The target is a response regulator transcription factor from an unclassified Bacillus, possibly a single domain of it.

Target sequence: MSKILLVDDEERMLQLLKLYLHPHGFHCYSVNSGTKAIQYLKKHAVEPVLMDVMMPEKNGWETVKEIRTFSNVPIVMLTARDQFPDIISSVENGANGHLTKPINEEQLLFHIENLIEDGHNICQMNYI

Starting binder sequence: PPEEKRLLRKEAIELIRIMKLVAKLALQNGFSFEQIIDGLIDYLYVKLKIKKTHPKIVELKEMFKKNPNRETFVEVIRERLVMVKEHETDGDNQ

Predicted starting complex, target first:
């Protein structure tokens, strides 16, 4: 059973994600900052990370960029940032996925399942 | 002119990888094919200064209008952009 790391400074969002994921057998760990997410990932394996962009002090894009200095863990940005350039920013900083809020349970599960299936392939896709 | 900016081979490979993943994620997030093409062309302008009025960009968009179902737009963009850069730097086809 996959352990998912949830990273969002809003406790209500963390609780909502757990409510969506727990009935489907996911083990969820949650932290409320990018710094705590980095600390956790240096010691623990997860697959995937769900990362909010809009966090105080260290935003999610900065956090992903730092995680990529030591880990290739699958990361999905889960964020209200919904413009095309925001998707570009997520990919340029090292994310594997980008989901816009608001998200319902069905959308969340679909994207997590696709990421887990493609997580081993996204970094290994042969381009050029 | 924007098309004069040249890419190192490593940068071209990374740019294509980014564009392919962005296209995939944008489709998953409900962007239309046209929105994705326009957004990637804007991104090319940011990175390479190739304007959307450039003859090769206009040709690419017209090609997609005629045959949107034959090829993924990402693969066509890859062939057009990579071939242009390889042709400028390689010249191995005689």
């Amino acid at each position: 059973m996959s352990k998912i790391l949830l990273v969002d400074d809003e406790e209500r969002m963390l609780q909502l994600l757990k409510l969506y994921l727990h009935p489907h057998g996911f083990h969820c760990y949650s932290v409320n900052s990018g710094t705590k997410a980095i600390q956790y990932l240096k010691k623990h394996a997860v697959e995937p990370v769900l990362m909010d962009v809009m966090m105080p002090e260290k935003n999610g894009w900065e956090t992903v960029k730092e995680i990529r200095t030591f880990s290739n863990v699958p990361i999905v940005m889960l964020t209200a940032r919904d413009q095309f350039p925001d998707i570009i920013s997520s990919v340029e900083n090292g994310a594997n996925g980008h989901l816009t809020k608001p998200i319902n349970e069905e959308q969340l599960l679909f994207h997590i399942e696709n990421l887990i299936e493609d997580g081993h392939n996204i970094c290994q896709m042969n381009y050029i | 002119p924007p098309e004069e900016k040249r890419l190192l081979r490593k940068e071209a490979i990374e740019l294509i990888r980014i564009m392919k993943l962005v296209a995939k994620l944008a489709l998953q997030n409900g962007f239309s094919f046209e929105q994705i093409i326009d957004g990637l062309i804007d991104y090319l302008y940011v990175k390479l200064k190739i304007k959307k009025t450039h003859p090769k960009i206009v040709e690419l968009k017209e090609m997609f209008k005629k045959n949107p179902n034959r090829e993924t737009f990402v693969e066509v963009i890859r062939e057009r952009l990579v071939m242009v850069k390889e042709h400028e730097t390689d010249g191995d086809n005689q």

All structures and binding outcomes here come from computation, and none has been measured.

The first trial gives the binder threonine in place of Gln28, which rests on target His111, and leucine in place of Gly39, which grazes target Phe84. The pair is predicted to destabilize the complex. Leu39 reaches Phe84, but Thr28 nearly leaves His111, perhaps because it is too short, and binder Asn29 loses its hydrogen bond to target Thr100. The starting design remains the template, the best design so far.

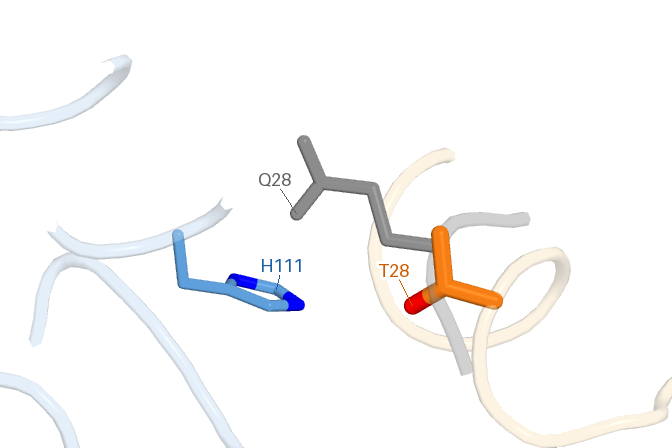
Threonine in place of Gln28 near target His111, with the old side chain gray, the new one orange and target residues blue. The close-ups each come from a single predicted structure, whose polar contacts are dashed; the text follows the consensus of the predictions, so the two can differ.

Trial 2 puts alanine in place of Lys24, leucine in place of Gln28, threonine in place of Asn29 and tyrosine in place of Leu40. On the target, Lys24 forms a salt bridge with Asp118, Gln28 meets His111, Asn29 bonds to the His98 and Thr100 backbone, and Leu40 touches Phe84. Strong destabilization is predicted, and no reliable binding arrangement emerges. Removing polar anchors from helix 1 is a plausible cause.

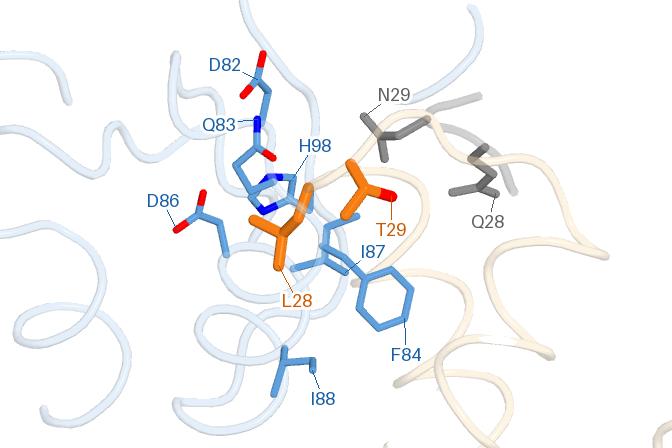
Leucine in place of Gln28 and threonine in place of Asn29, overlaid on the earlier pose near target Phe84, Ile87 and His98.

Trial 3, in helix 2, places tyrosine at Phe33, which has no lasting target contact, and threonine at Ile36, which lies against target Phe84. These mutations are predicted to stabilize the complex, and both enter the template. Thr36 keeps the Phe84 contact and Tyr33 stays off the target, while binder Arg70 gains a hydrogen bond to the backbone of target Ile128. Any benefit may be indirect.

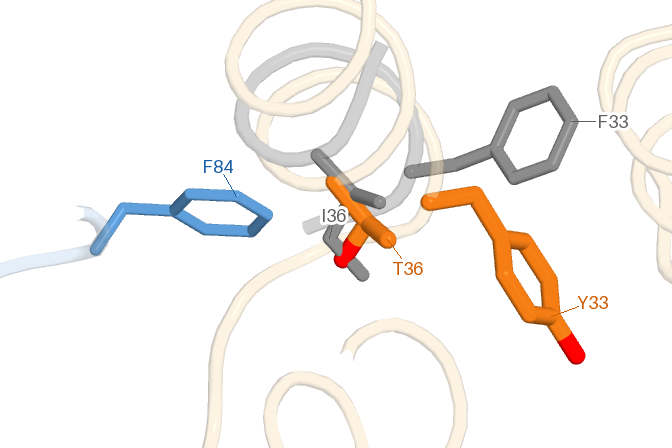
Threonine in place of Ile36 and tyrosine in place of Phe33, with target Phe84.

Trial 4 brings lysine in place of Arg17, isoleucine in place of Leu21, aspartate in place of Gln28 and isoleucine in place of Lys47. These residues respectively graze target Val91, nestle among Val91, Asn96 and Ile122, touch His111, and pair with Glu92. The complex is predicted to be greatly destabilized. Ile21 retains only Val91, Asp28 hardly reaches His111, and the salt bridge disappears, so both packing and charge pairing probably suffer.

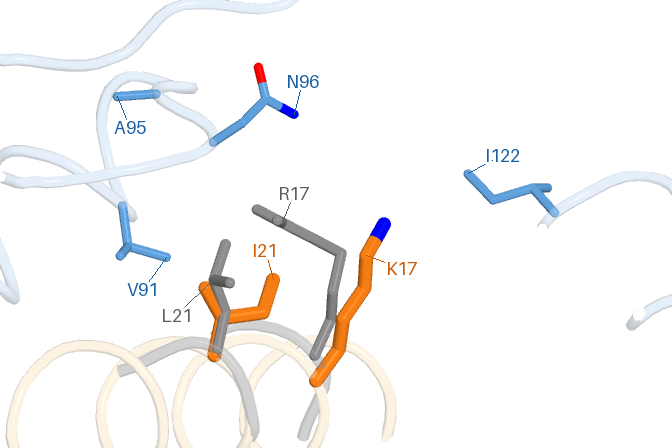
Isoleucine in place of Leu21 and lysine in place of Arg17, near target Val91, Asn96 and Ile122.

In trial 5, leucine replaces Arg17, glutamate Leu21, lysine Leu25 and leucine Phe31. Arg17 and Leu21 border target Val91, Leu25 covers target Ile87 and Gly97, and Phe31, in a loop, meets target Gln83, Phe84 and Ile87. The prediction is a sharp destabilization. Lys25 bonds to the backbone of target Asn96 but leaves Ile87, and binder Asn29 loses its hold. Burying charges against this largely nonpolar surface is likely costly.

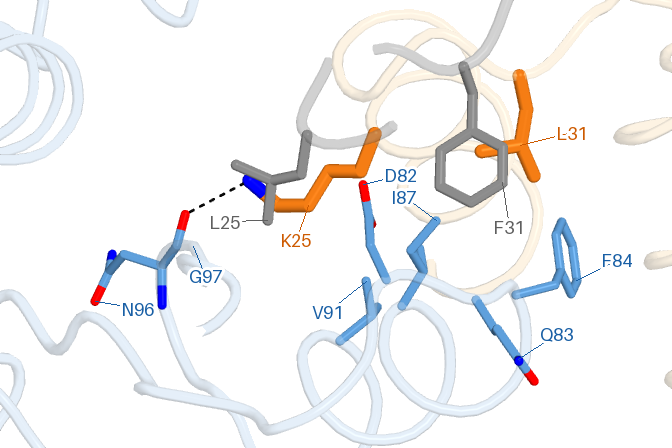
Lysine in place of Leu25 and leucine in place of Phe31, near target Phe84, Ile87 and Asn96.

Trial 6 has glutamate in place of Gln35, at the edge of target Phe84, and methionine in place of Arg78, now clear of the target. This is predicted to destabilize the complex. Neither position changes its contacts. Binder Arg70 loses its bond to target Ile128, but the contacts offer no firm explanation.

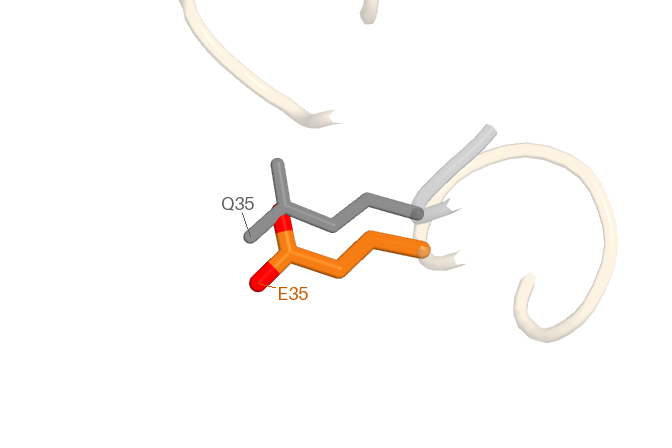
Glutamate in place of Gln35, with no target residue close enough to draw.

Trial 7 substitutes methionine for Lys20, valine for Leu25, valine for Leu40 and methionine for Tyr43. On the target, the first three touch Ile122, Ile87 and Phe84 respectively, while Tyr43 lies on Ile88 and hydrogen-bonds to Glu92. A destabilized complex is predicted. Val25 adds target His98, but Met20 leaves Ile122, Val40 recedes from Phe84, and Met43 lacks the hydroxyl for Glu92. These losses seem to outweigh the gain.

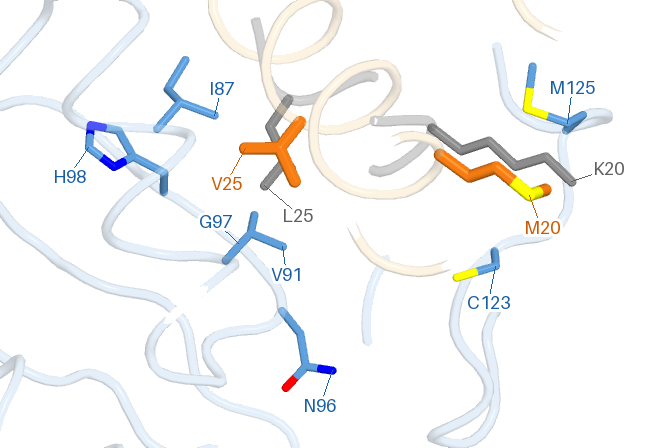
Valine in place of Leu25 and methionine in place of Lys20, near target Ile87, His98 and Met125.

Trial 8 restores isoleucine in place of Thr36, beside target Phe84, and away from the target puts glycine at Glu3, glutamine at Glu34 and arginine at Lys51. Predicted stability is essentially unchanged, and the template stands. Ile36 still meets Phe84, so either side chain appears to serve. The bonds from binder Asn29 to target Thr100 and binder Arg70 to target Ile128 vanish, suggesting that neither is decisive alone.

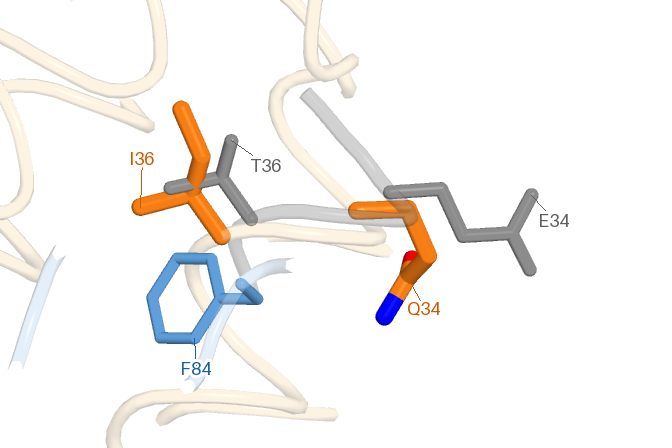
Isoleucine in place of Thr36 and glutamine in place of Glu34, with target Phe84.

Trial 9 uses glutamate in place of Lys20, leucine in place of Val22, tyrosine in place of Phe31 and phenylalanine in place of Tyr43. Lys20 touches target Ile122, Val22 and Phe31 share target Phe84 and Ile87, and Tyr43 bonds to target Glu92. The set is predicted to destabilize the complex severely. Tyr31 gains bonds to the target backbone at Asp82 and Phe84, yet Leu22 and binder Thr36 lose Phe84, and Phe43 loses Glu92. Added bulk may disturb the fit around the Phe84 ring.

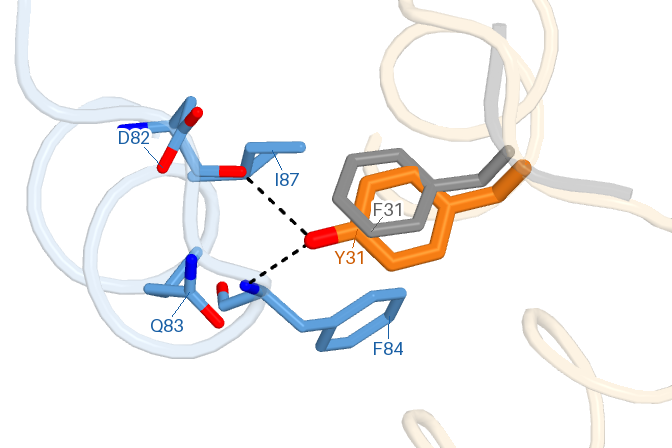
Tyrosine in place of Phe31, near target Asp82, Gln83, Phe84 and Ile87.

For trial 10, isoleucine replaces Arg17, glutamine Lys20, lysine Gln35 and tryptophan Leu40. The first two lie by target Val91 and Ile122, the others by target Phe84. Marked destabilization is predicted. Only Trp40 keeps its contact, while binder Ile18 and Leu21 lose target Glu92 and Asn96. The large ring may displace helix 1.

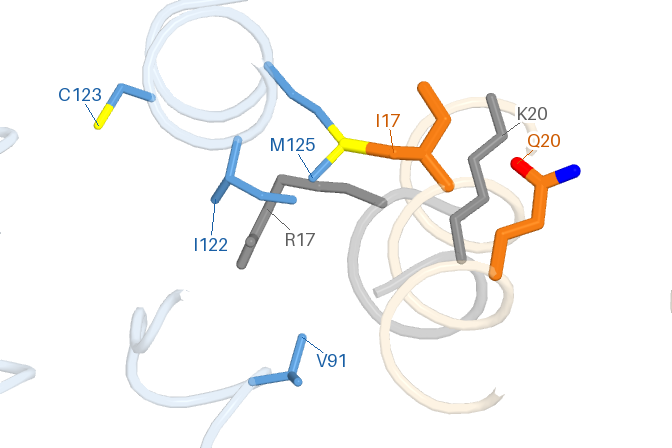
Glutamine in place of Lys20 and isoleucine in place of Arg17, near target Val91 and Ile122.

Trial 11 puts glutamate in place of Val46 and phenylalanine in place of Leu81, both off the interface. The pair is predicted neither to stabilize nor to destabilize the complex appreciably, and is not kept. Binder Arg78 picks up target Met125, but the new residues stay clear of the target, which probably explains the tolerance.

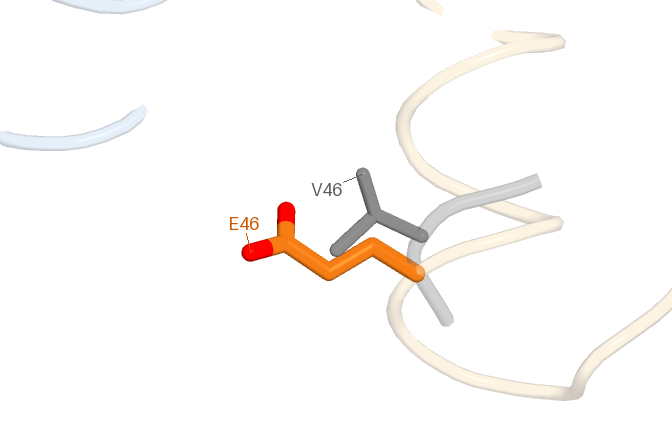
Glutamate in place of Val46, with no target residue within drawing range.

Trial 12 has methionine in place of Gln28, on target His111, along with leucine for Ile50, arginine for Glu62 and leucine for Arg80, which lack stable target contacts. The complex is predicted to be stabilized, and all four mutations join the template. Met28 spreads across target Phe110, His111 and Asn114. Its long, flexible, nonpolar chain plausibly suits this aromatic patch, though the other mutations, still off the interface, could contribute.

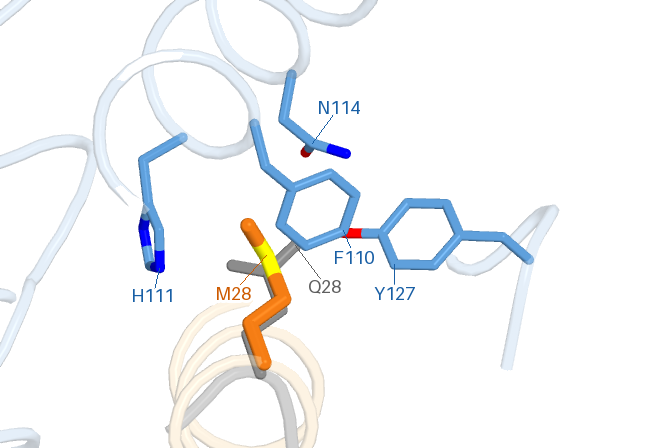
Methionine in place of Gln28, near target Phe110, His111 and Asn114.

Trial 13 places isoleucine at Ala23, methionine at Leu25, tyrosine at Leu27 and threonine at Leu40. On the target, Ala23 grazes Ile128, Leu27 rests on it, Leu25 covers Ile87 and Gly97, and Leu40 meets Phe84. These changes are predicted to destabilize the complex. Met25 preserves its contacts, but Ile23 and Tyr27 miss Ile128 and Thr40 scarcely reaches Phe84. Thinner hydrophobic packing is the likely cost.

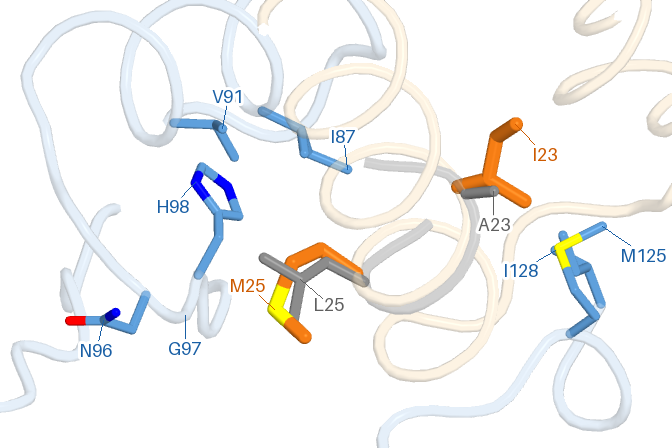
Methionine in place of Leu25 and isoleucine in place of Ala23, near target Ile87, Gly97 and Ile128.

In trial 14, phenylalanine replaces Leu21, isoleucine Leu25, glycine Leu40 and arginine Lys47. The leucines help cover target Val91, Ile87 and Phe84, and Lys47 pairs with target Glu92. A large destabilization is predicted. Ile25 adds target His98 as binder Asn29 stops leaning on it, Phe21 loses target Asn96 and Ile122, Gly40 nearly abandons Phe84, and Arg47 forms no salt bridge. Shape evidently matters here alongside hydrophobicity and charge.

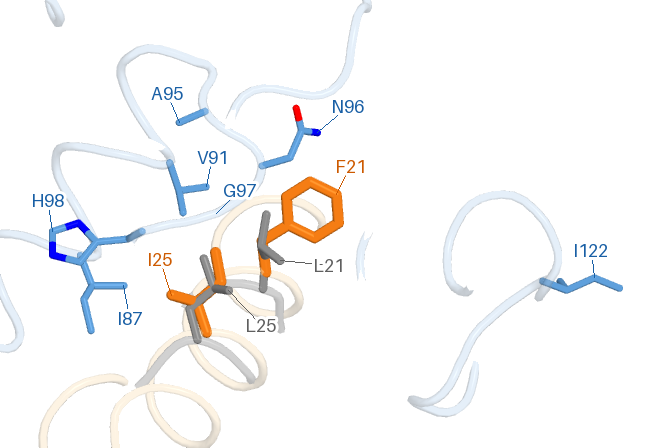
Isoleucine in place of Leu25 and phenylalanine in place of Leu21, near target Ile87, Val91 and Ile122.

Trial 15 puts tryptophan in place of Arg17, now against target Cys123, and methionine in place of Tyr43, the partner of target Ile88 and Glu92. Together they are predicted to destabilize the complex. Trp17 only brushes target Val91, and Met43 keeps Ile88 but again loses Glu92. Binder Val22 and Leu40 also shed contacts, hinting that tyrosine helps seat its neighbors.

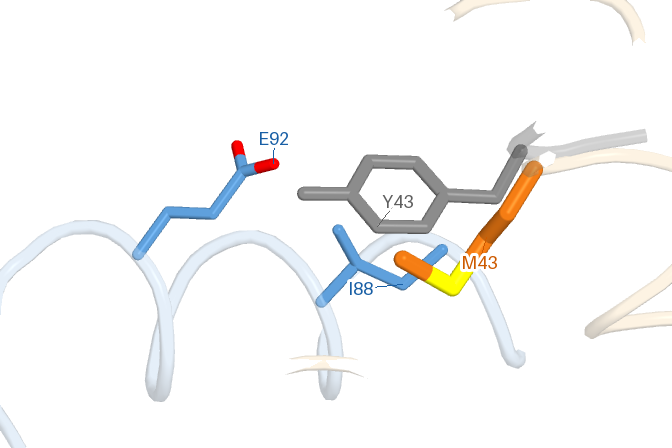
Methionine in place of Tyr43, with target Ile88 and Glu92.

Trial 16 alters helix 1 with valine for Arg17, phenylalanine for Ile18, tryptophan for Val22 and threonine for Leu25. Arg17 touches target Cys123, and the rest line the target helix from Phe84 to Glu92. The complex is predicted to be heavily destabilized, with no dependable placement of the binder. Large rings probably overfill this snug region.

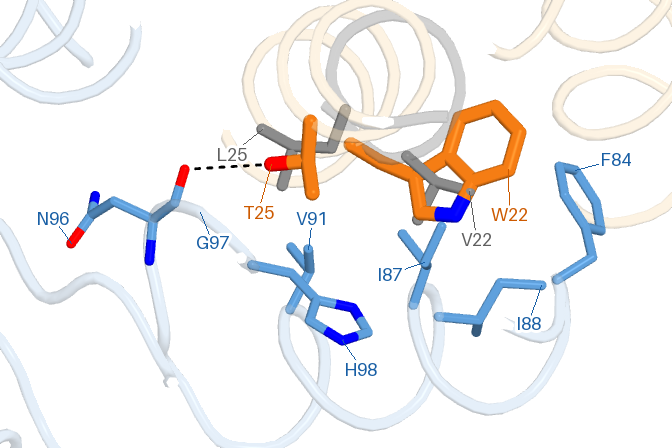
Tryptophan in place of Val22 and threonine in place of Leu25, near target Phe84, Ile87 and Val91.

Trial 17 has phenylalanine in place of Gly39, at the fringe of target Phe84, and leucine in place of helix 4's Phe73, on target Ile128. The prediction is again a strong destabilization. Phe39 meets Phe84 while binder Thr36 and Leu40 lose it, and binder Ile77 takes over Ile128 from position 73. As with leucine earlier, a side chain at 39 may intrude more than it helps.

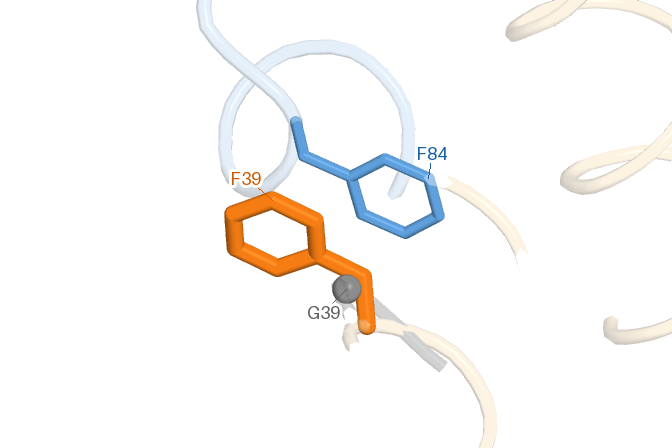
Phenylalanine in place of Gly39, with target Phe84.

Trial 18 brings lysine in place of Ala23, valine in place of Asn29, methionine in place of Phe73 and isoleucine in place of Leu81. Ala23 and Phe73 border target Ile128, Asn29 bonds to the target strand at His98 and Thr100, and Leu81 is off the interface. The mutations are predicted to destabilize the complex greatly, leaving its arrangement uncertain. Valine's side chain cannot hydrogen-bond, which may contribute.

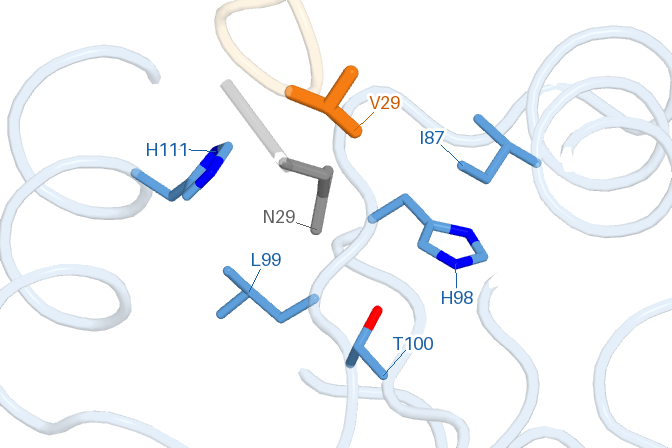
Valine in place of Asn29, near target His98, Leu99 and Thr100.

The best design is the template from trial 12, carrying Met28, Tyr33, Thr36, Leu50, Arg62 and Leu80. Its interface is confidently modelled, and its complex is predicted to be far more stable than the starting one.

Final binder sequence: PPEEKRLLRKEAIELIRIMKLVAKLALMNGFSYEQTIDGLIDYLYVKLKLKKTHPKIVELKRMFKKNPNRETFVEVIRELLVMVKEHETDGDNQ

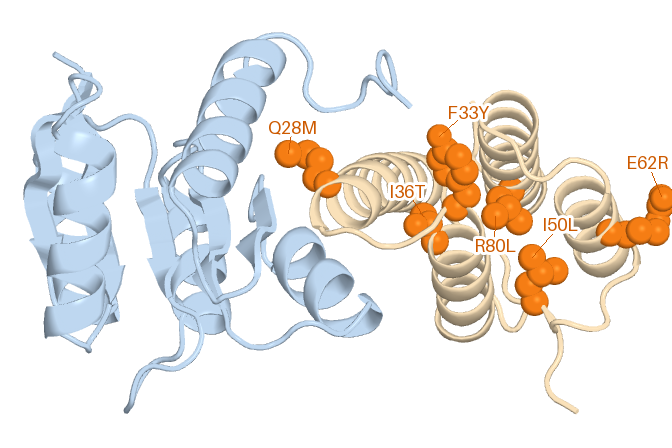
The final complex, with the target pale blue, the binder pale orange and side chains that differ from the start as orange spheres.

Because mutations came in groups, individual preferences remain inferences. The predictions favor a closely fitted nonpolar core, with binder Ile18, Leu21, Val22, Leu25, Phe31 and Leu40 covering target Phe84, Ile87, Ile88 and Val91. Around it, they favor binder Asn29 bonding to the target's His98 strand, Lys24 pairing with target Asp118, and Tyr43 and Lys47 holding target Glu92. Methionine suits binder position 28, against target Phe110 and His111, while binder Leu27 and Phe73 cover target Ile128. They argue against charges at binder positions 21 and 25, extra bulk at 22 and 39, larger or smaller replacements for Leu40, and giving up the polar anchors.